# Tuning an antibody against an ATPase subunit domain

The target is an ATPase F1/V1/A1 complex alpha/beta subunit N-terminal domain-containing protein from rosids.

Target sequence: MKINPTTFVPGVSTLEIENLGRISQIISPVLDVAFPPGKMPNIYNALVVKGRDTVGQQIKVTCEVQQLLGNNRVRAVAMSATDSLMRGMEVIDTGAALSVPVGGATLG

Starting antibody Fv, numbered sequentially along each chain: VH: EVQLVQSGAEVKKPGSSVKVSCKASGYNFTKYDLHWVRQAPGQGLEWIGEIDPQIGLTKYNQKFKDRATLTVDKSTSTAYMELSSLRSEDTAVYYCARSKGHDDDDDEIVWGQGTLVTVSS VL: DIQMTQSPSSVSASVGDRVTITCKASQSIGLGFAWYQQKPGKSPKLLIYKASPLQSGVPSRFSDSGSGTDFTLTISSLQPEDFATYFCQQLASDPWTFGGGTKVEIK

Modelled complex:
């Protein structure tokens, strides 16, 4: 899955963390996510929710933007379980649509 | 088996830069964050930062944010840590480490063997 | 950032002695805690990861207790190979933070 369609070059790019979205509401499997003004994702953009549980394990859940809500918020649907997600968790807009192999084996 | 293999020791002059590599094998490289930690001789461990190899997101210890650059090359499953404007205080062993994951067979923290960087005039 | 306070900074001990090392976190970290052993010239070796009770390859003389903020590593009967430096780490949040280390030396 590509993060940035405009020329992500492995080994050279980093992203500034302060431009991230934050989960504002969870109604499983749906998330509402707040983004800074001017940083709003497009409908169908893939989002990645990142966090850590209390034992240091990574939480990483991919979501797809379904709706723009106004007031700097979007509504997205999670592609995997949301049980570990909480309000305030960081959300990264990948800038691209979710890419899923067609005609091939399901990724595990 | 999960392994992190780092580049060899380096000797640098003050004011120069060093780039340490960390090649990962035995797991899905993009699934886990990679961390960089250093240890000066006779001292404790100090976190430099982390990178998410999937999306390129970095976080840095404030002490290093103006001098450290973390990158990855997904095609070779290799992470890099570059430290610029070196000083003698930067003499240390630099480690890469893979974070612990959720719901995975390889849910241990894994450390590289370390890379000694010596900064001397 | 979560501060990890480790004590003592060093201990001189003989083979067969019981050694106790403590770490205190500045706020609760639950079970997001680990102990490492490090010998000179080597990377840290994981001894105990608090959240995983099935640590293999670690001698039974190593044990830990505590949760939340106060953690203790105990070596019940010190062996020659145990003379090393021991570190605690919290991994419940970023940045990772480490205790200052405890050097266990032969008396």
């Amino acid at each position: 899955m590509k993060i940035n369609p405009t020329t992500f070059v492995p080994g050279v790019s980093t992203l500034e963390i302060e431009n991230l979205g934050r989960i504002s509401q969870i109604i499983s499997p749906v998330l509402d996510v707040a983004f800074p003004p001017g940083k709003m994702p497009n409908i169908y953009n893939a989002l990645v929710v990142k966090g850590r549980d209390t034992v240091g394990q990574q939480i990483k859940v991919t979501c797809e933007v379904q709706q723009l809500l106004g007031n700097n918020r979007v509504r997205a649907v999670a592609m995997s379980a949301t049980d570990s997600l909480m309000r305030g968790m960081e959300v990264i807009d990948t800038g691209a649509a979710l890419s899923v192999p067609v005609g091939g084996a399901t990724l595990g | 088996e999960v392994q992190l293999v780092q580049s060899g020791a380096e000797v640098k002059k003050p004011g120069s830069s060093v780039k340490v590599s960390c090649k990962a094998s035995g797991y899905n490289f993009t699934k886990y964050d990679l961390h960089w930690v250093r240890q000066a001789p006779g001292q404790g461990l100090e976190w430099i930062g982390e990178i998410d190899p999937q999306i390129g997101l970095t976080k840095y210890n404030q002490k290093f944010k103006d001098r450290a650059t973390l990158t990855v090359d997904k095609s070779t499953s290799t992470a890099y840590m570059e430290l610029s404007s070196l000083r003698s205080e930067d003499t240390a062993v630099y480690y890469c480490a893979r974070s612990k994951g959720h719901d995975d067979d390889d849910d241990e923290i894994v450390w590289g063997q370390g890379t000694l960087v010596t900064v001397s005039s | 950032d979560i501060q990890m306070t480790q004590s003592p900074s060093s201990v001189s001990a003989s083979v067969g002695d019981r050694v106790t090392i403590t770490c205190k976190a500045s706020q609760s970290i639950g079970l997001g805690f680990a102990w490492y052993q490090q010998k000179p010239g080597k990377s840290p070796k994981l001894l105990i990861y608090k959240a995983s009770p099935l640590q293999s390859g670690v001698p039974s003389r190593f044990s830990d207790s505590g949760s939340g903020t106060d953690f203790t590593l105990t070596i019940s009967s010190l062996q020659p190979e145990d003379f090393a430096t021991y570190f605690c780490q919290q991994l419940a949040s970023d940045p990772w933070t480490f205790g200052g280390g405890t050097k266990v030396e032969i008396k």

All structures and binding effects here are computed rather than measured.

## 1. Heavy-chain G56D and light-chain D94T

Q: With these mutations, is predicted binding tightened or loosened?

A: Seemingly neither. Heavy-chain position 56, in CDR-H2, only grazes the target as either glycine or aspartate. In CDR-L3, neutral threonine gives up the salt bridge to target R52. The pose shifts, and light-chain Y49 loses its hydrogen bond to the backbone of target V55. Either these bonds matter little or something offsets their loss. The starting antibody remains the working design.

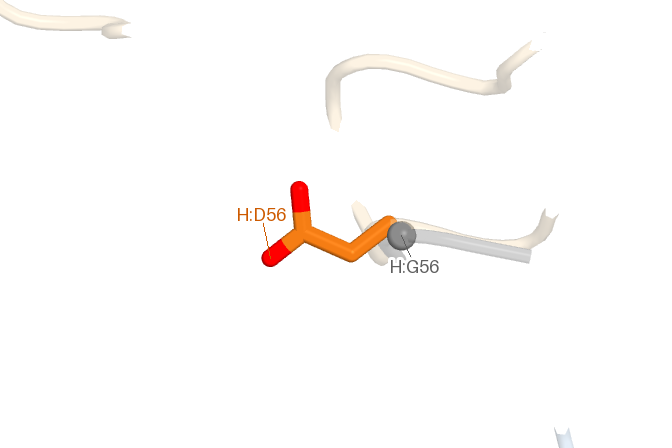
Heavy-chain G56D, with the old binder laid onto the new pose: the old side chain is gray, the new one orange, and target residues, blue elsewhere, are too distant to draw. These views use one predicted model apiece and draw its polar contacts as dashes; the text goes by what most predictions agree on, which may be fewer bonds.

## 2. Heavy-chain D33G

Q: Is modelled binding increased, decreased or unchanged by this mutation?

A: Decreased, and sharply. The CDR-H1 aspartate forms a salt bridge with target K50, and rests against target Q58 while making a backbone hydrogen bond to it. With glycine, no reliable pose emerges. Losing the charge and loosening the backbone could both contribute, and the aspartate stays.

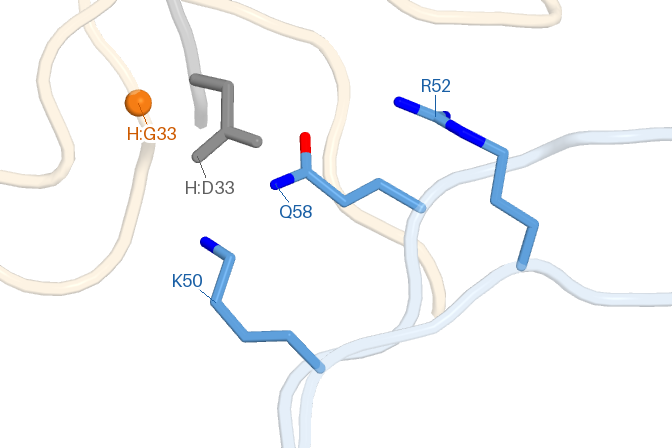
Heavy-chain D33G beside target K50, R52 and Q58.

## 3. Heavy-chain T58H and light-chain Y49W

Q: If these were the only differences from the working design, would predicted binding remain the same?

A: Yes, roughly. At light-chain framework position 49, tryptophan preserves the hydrogen bond to the backbone of target V55, and its broader ring adds packing against V55 and Q57. In CDR-H2, histidine trades threonine's packing on target T14 for glancing contact with S13 and E16. Gains and losses may cancel in the shifted pose. Neither mutation is kept.

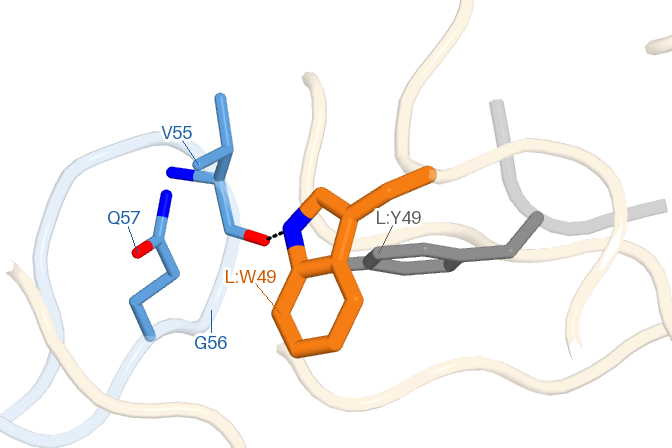
Light-chain Y49W with target V55, G56 and Q57.

## 4. Light-chain G32W

Q: Is this variant predicted to hold the target more tightly?

A: Seemingly not; its grip loosens. The CDR-L1 glycine just brushes target V55, and the tryptophan design cannot be placed with confidence. The likely trouble is too little room for so large a ring beside this target loop. The working design is unchanged.

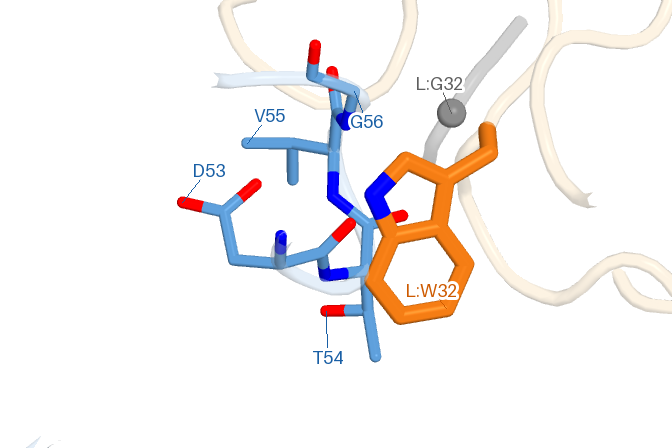
Light-chain G32W laid onto the earlier design's pose, with target D53, T54, V55 and G56.

## 5. Heavy-chain G56D and S99G

Q: Would this variant be expected to bind less well than the working design?

A: No, about as well. Heavy-chain D56 again sits at the margin, skimming target S13. In CDR-H3, glycine removes serine's hydrogen bond to target Q58. The pose shifts, and heavy-chain T30 loses its backbone hydrogen bond to target K60. Neither bond looks essential here, but the mutations are not carried forward.

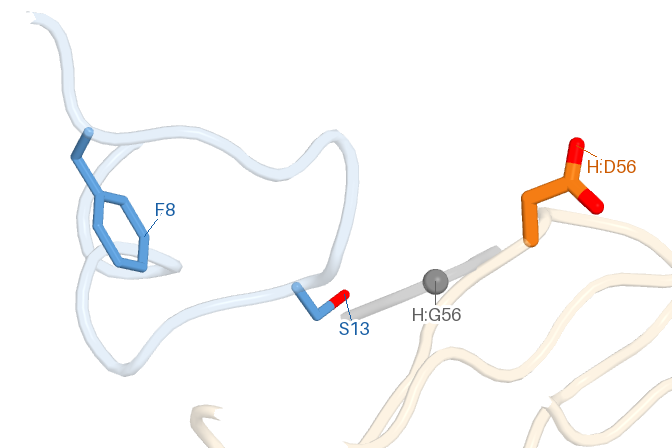
Heavy-chain G56D near target F8 and S13.

## 6. Heavy-chain G56A and T58W

Q: Would this pair hurt the antibody's modelled grip?

A: Yes, it would weaken it. In CDR-H2, the glycine lightly touches target S13, T14 and L15, while the threonine lies against T14. The variant has no dependable pose and is dropped. Since aspartate at 56 and histidine at 58 are tolerated in earlier designs, tryptophan's bulk is the likelier cause, though neither mutation is tested alone.

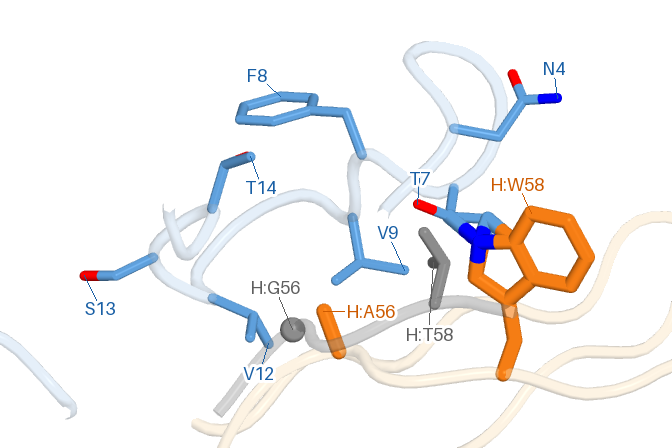
Heavy-chain T58W and G56A with target residues including V12, S13 and T14.

## 7. Heavy-chain L57F and K100L

Q: Do these mutations tighten or loosen predicted binding?

A: They tighten it, by the look of it. In CDR-H2, leucine packs against target I17, K50 and I92, whereas phenylalanine settles on L20 and I92, a hydrophobic surface that should suit its ring. In CDR-H3, the lysine shares a backbone hydrogen bond with target Q58; its leucine replacement only skims V55 through Q58.

As the pose shifts, heavy-chain I55 reaches target V48, and light-chain L31 bonds backbone to backbone with target T54. Lost are heavy-chain T30's bond to target K60, heavy-chain D52's packing on target K50 and light-chain A51's packing on target V55. Credit cannot be divided between the mutations, and both enter the working design.

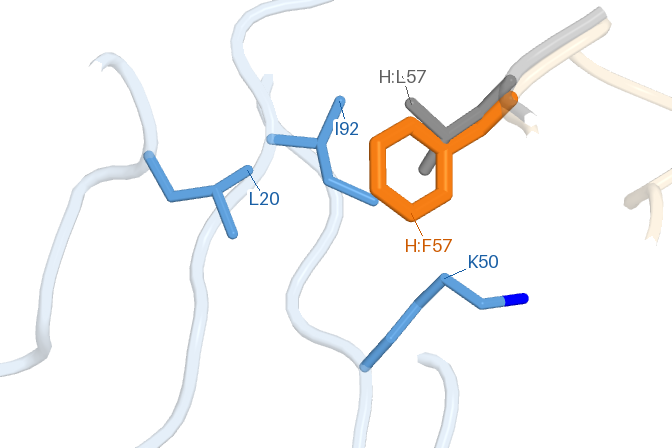
Heavy-chain L57F with target L20, K50 and I92, the old binder laid onto the new pose.

## 8. Heavy-chain D52W and F57V

Q: Does computed binding increase, decrease or stay unchanged with this pair?

A: It decreases greatly. The CDR-H2 aspartate forms salt bridges with target K50 and K60, which bulky, neutral tryptophan cannot replace. Valine also offers less surface than phenylalanine to target L20 and I92. No convincing pose is found, and either mutation could be responsible. Both are discarded.

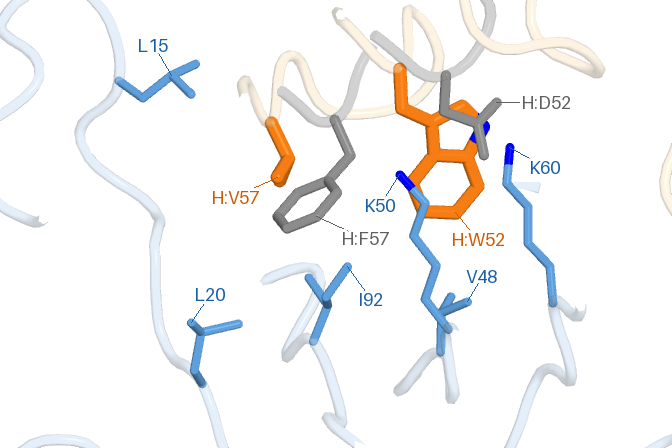
Heavy-chain D52W and F57V with target residues including L20, K50, K60 and I92.

## 9. Light-chain P95R

Q: With only this change to the working design, would predicted binding stay the same?

A: No, it would increase greatly. The CDR-L3 proline has no steady target contact, and arginine merely grazes target I17, so direct contact hardly explains the gain. The pose shifts, however: heavy-chain F57 adds packing on target L15, heavy-chain L100 makes a backbone hydrogen bond to target R52, and light-chain D94 packs against that same arginine. Replacing a rigid proline may let the antibody seat itself better. The mutation is kept.

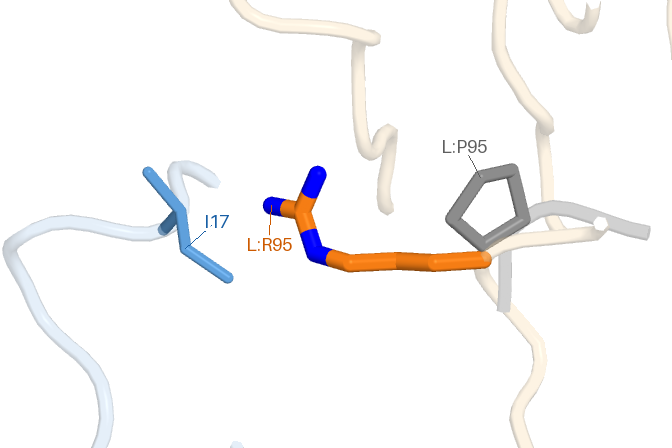
Light-chain P95R beside target I17.

## 10. Light-chain G32Y

Q: Does this variant hold on more tightly in the prediction?

A: Seemingly not; its grip slackens. By now the CDR-L1 glycine shares a backbone hydrogen bond with target T54. Tyrosine instead packs against target V55 and G56 and bonds to the backbone of Q57.

In the shifted pose, light-chain L91 and A92 gain backbone hydrogen bonds to target R52. But heavy-chain D33 loses its salt bridge to target R52 and its hydrogen bond to Q58, and heavy-chain L100 loses its bond to target R52. The ring seems to win contacts at the expense of more useful ones, so it is not adopted.

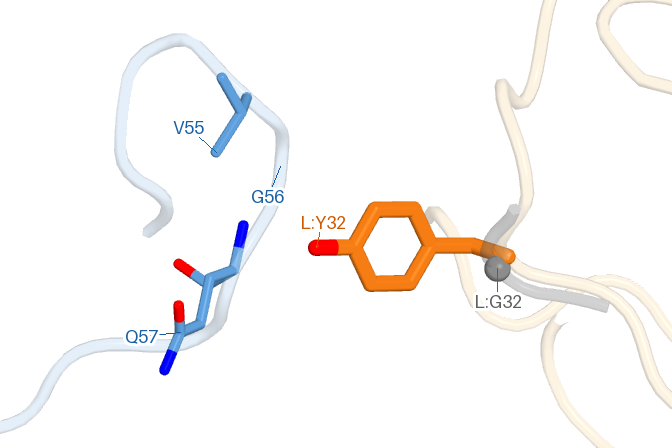
Light-chain G32Y with target V55, G56 and Q57, the old binder laid onto the new pose.

## 11. Heavy-chain H102R and light-chain G32A

Q: Is this variant expected to bind less well than the working design?

A: No, it should bind better. Alanine keeps the backbone hydrogen bond with target T54 and adds packing on V55, suggesting that a methyl group fits where rings do not. In CDR-H3, arginine lies against target Q58, as histidine does. Light-chain D94 loses its packing on target R52. The alanine offers a tidy explanation, but its effect is not isolated. Both mutations join the working design.

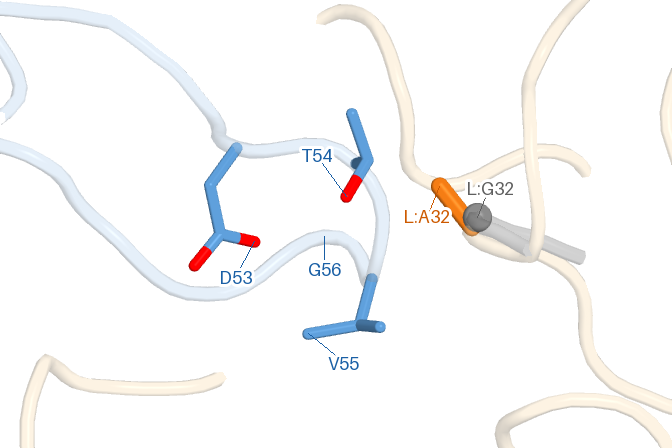
Light-chain G32A with target D53, T54, V55 and G56.

## 12. Heavy-chain F57I and D104L

Q: Would these mutations hurt the predicted grip?

A: Yes, they would weaken it. The CDR-H2 phenylalanine spans target L15, E16, L20 and I92, while isoleucine holds only I92. CDR-H3 position 104 scarcely reaches target Q57 with either side chain. The pose shifts, and light-chain A51 replaces light-chain K50 against target V55. Lost aromatic coverage is the more plausible cause, though the removed charge could matter too. Neither mutation is kept.

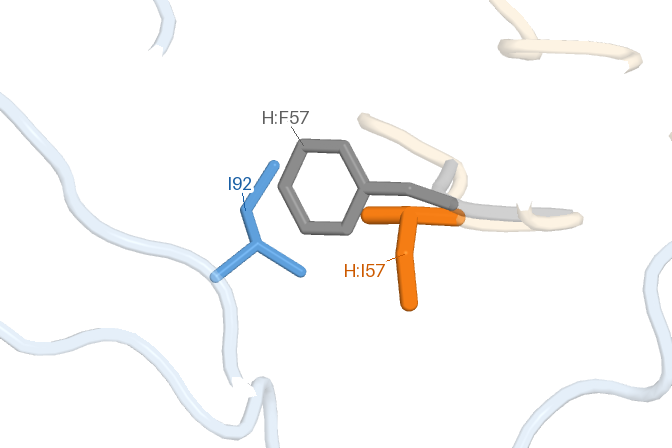
Heavy-chain F57I with target I92, the old binder laid onto the new pose.

## 13. Light-chain A51G

Q: With this mutation, is modelled binding tighter or looser?

A: Seemingly neither. This CDR-L2 position has no steady target contact before or after, so the methyl group appears dispensable. The working design retains alanine.

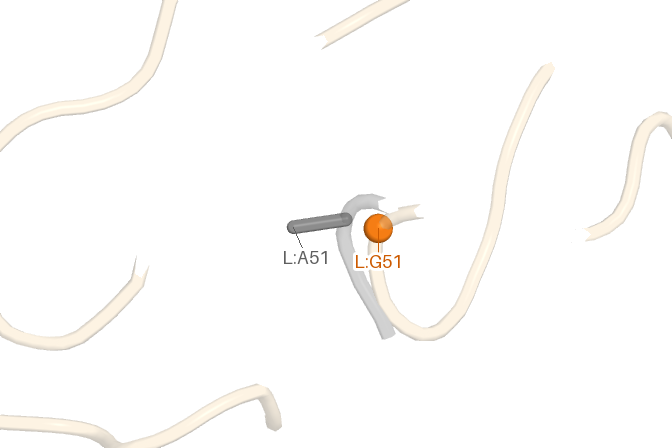
Light-chain A51G, with no target residue close enough to draw.

## 14. Heavy-chain K59E and light-chain Y49N

Q: Is predicted binding increased, decreased or unchanged by this pair?

A: Decreased, by a wide margin. The CDR-H2 lysine forms a salt bridge with target E90, so glutamate would set like charges face to face. The framework tyrosine packs against target V55 and bonds to its backbone, which shorter asparagine may not reach. The variant yields no trustworthy pose to tell these explanations apart, and it is set aside.

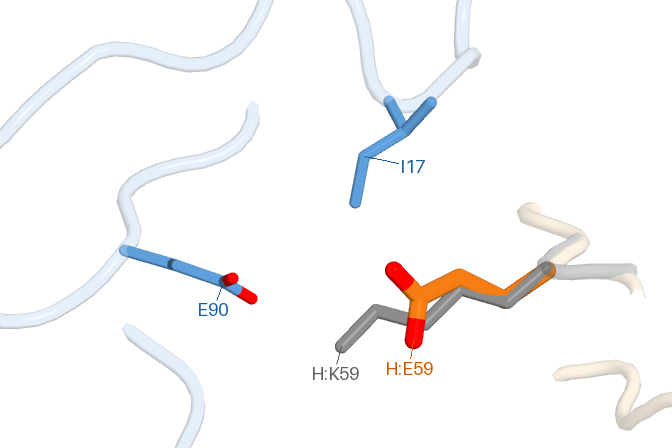
Heavy-chain K59E laid onto the earlier design's pose, with target I17 and E90.

## 15. Light-chain G30L

Q: If this were the only difference from the working design, would computed binding remain the same?

A: Yes, about the same. Leucine turns a faint CDR-L1 contact with target T54 into packing, but the pose shifts and heavy-chain D33 loses its hydrogen bond to target Q58. The effects may offset each other, and glycine stays.

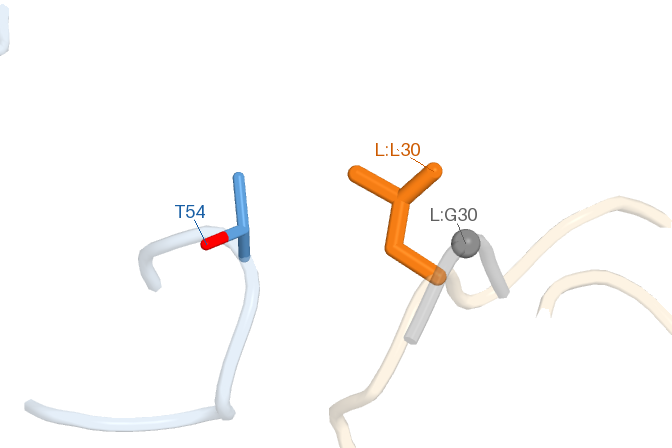
Light-chain G30L beside target T54.

## What this target wants from a binder

The best overall is design 11, predicted to bind far better than the start and with a confidently modelled interface. It carries heavy-chain L57F, K100L and H102R, plus light-chain G32A and P95R.

Its sequence: VH: EVQLVQSGAEVKKPGSSVKVSCKASGYNFTKYDLHWVRQAPGQGLEWIGEIDPQIGFTKYNQKFKDRATLTVDKSTSTAYMELSSLRSEDTAVYYCARSLGRDDDDDEIVWGQGTLVTVSS VL: DIQMTQSPSSVSASVGDRVTITCKASQSIGLAFAWYQQKPGKSPKLLIYKASPLQSGVPSRFSDSGSGTDFTLTISSLQPEDFATYFCQQLASDRWTFGGGTKVEIK

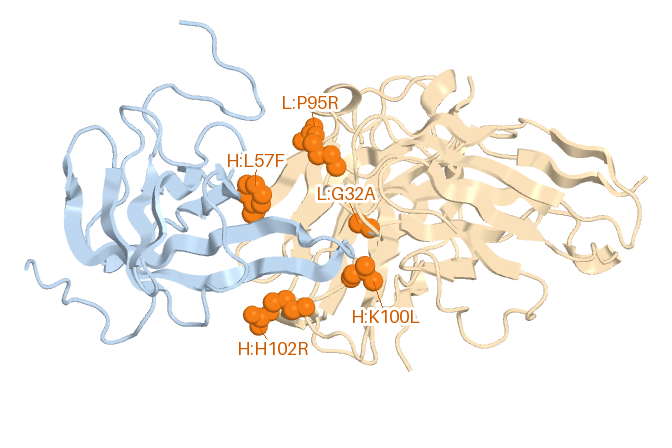
The whole final complex, with the target pale blue, the antibody pale orange and side chains that differ from the start as orange spheres.

The predictions favor complementary charges: acidic heavy-chain D33 against target K50 and R52, acidic heavy-chain D52 against target K50 and K60, and basic heavy-chain K59 against target E90. Beside these, they favor hydrophobic cover for target L15, L20, V48 and I92, supplied by heavy-chain I55 and an aromatic ring at heavy-chain 57.

Along the target's stretch from R52 to Q58, they favor backbone hydrogen bonds and close packing, provided by heavy-chain positions 100 to 102 and light-chain L31, A32 and Y49. Light-chain 32 does best small. Arginine in place of proline at light-chain 95 gives the clearest predicted gain from a single mutation, apparently indirectly.

The predictions argue against large rings at light-chain 32 and against stripping the side chain from heavy-chain D33. On the weaker evidence of paired mutations, they also discourage tryptophan at heavy-chain 52 or 58, valine or isoleucine at heavy-chain 57, charge reversal at heavy-chain 59 and asparagine at light-chain 49.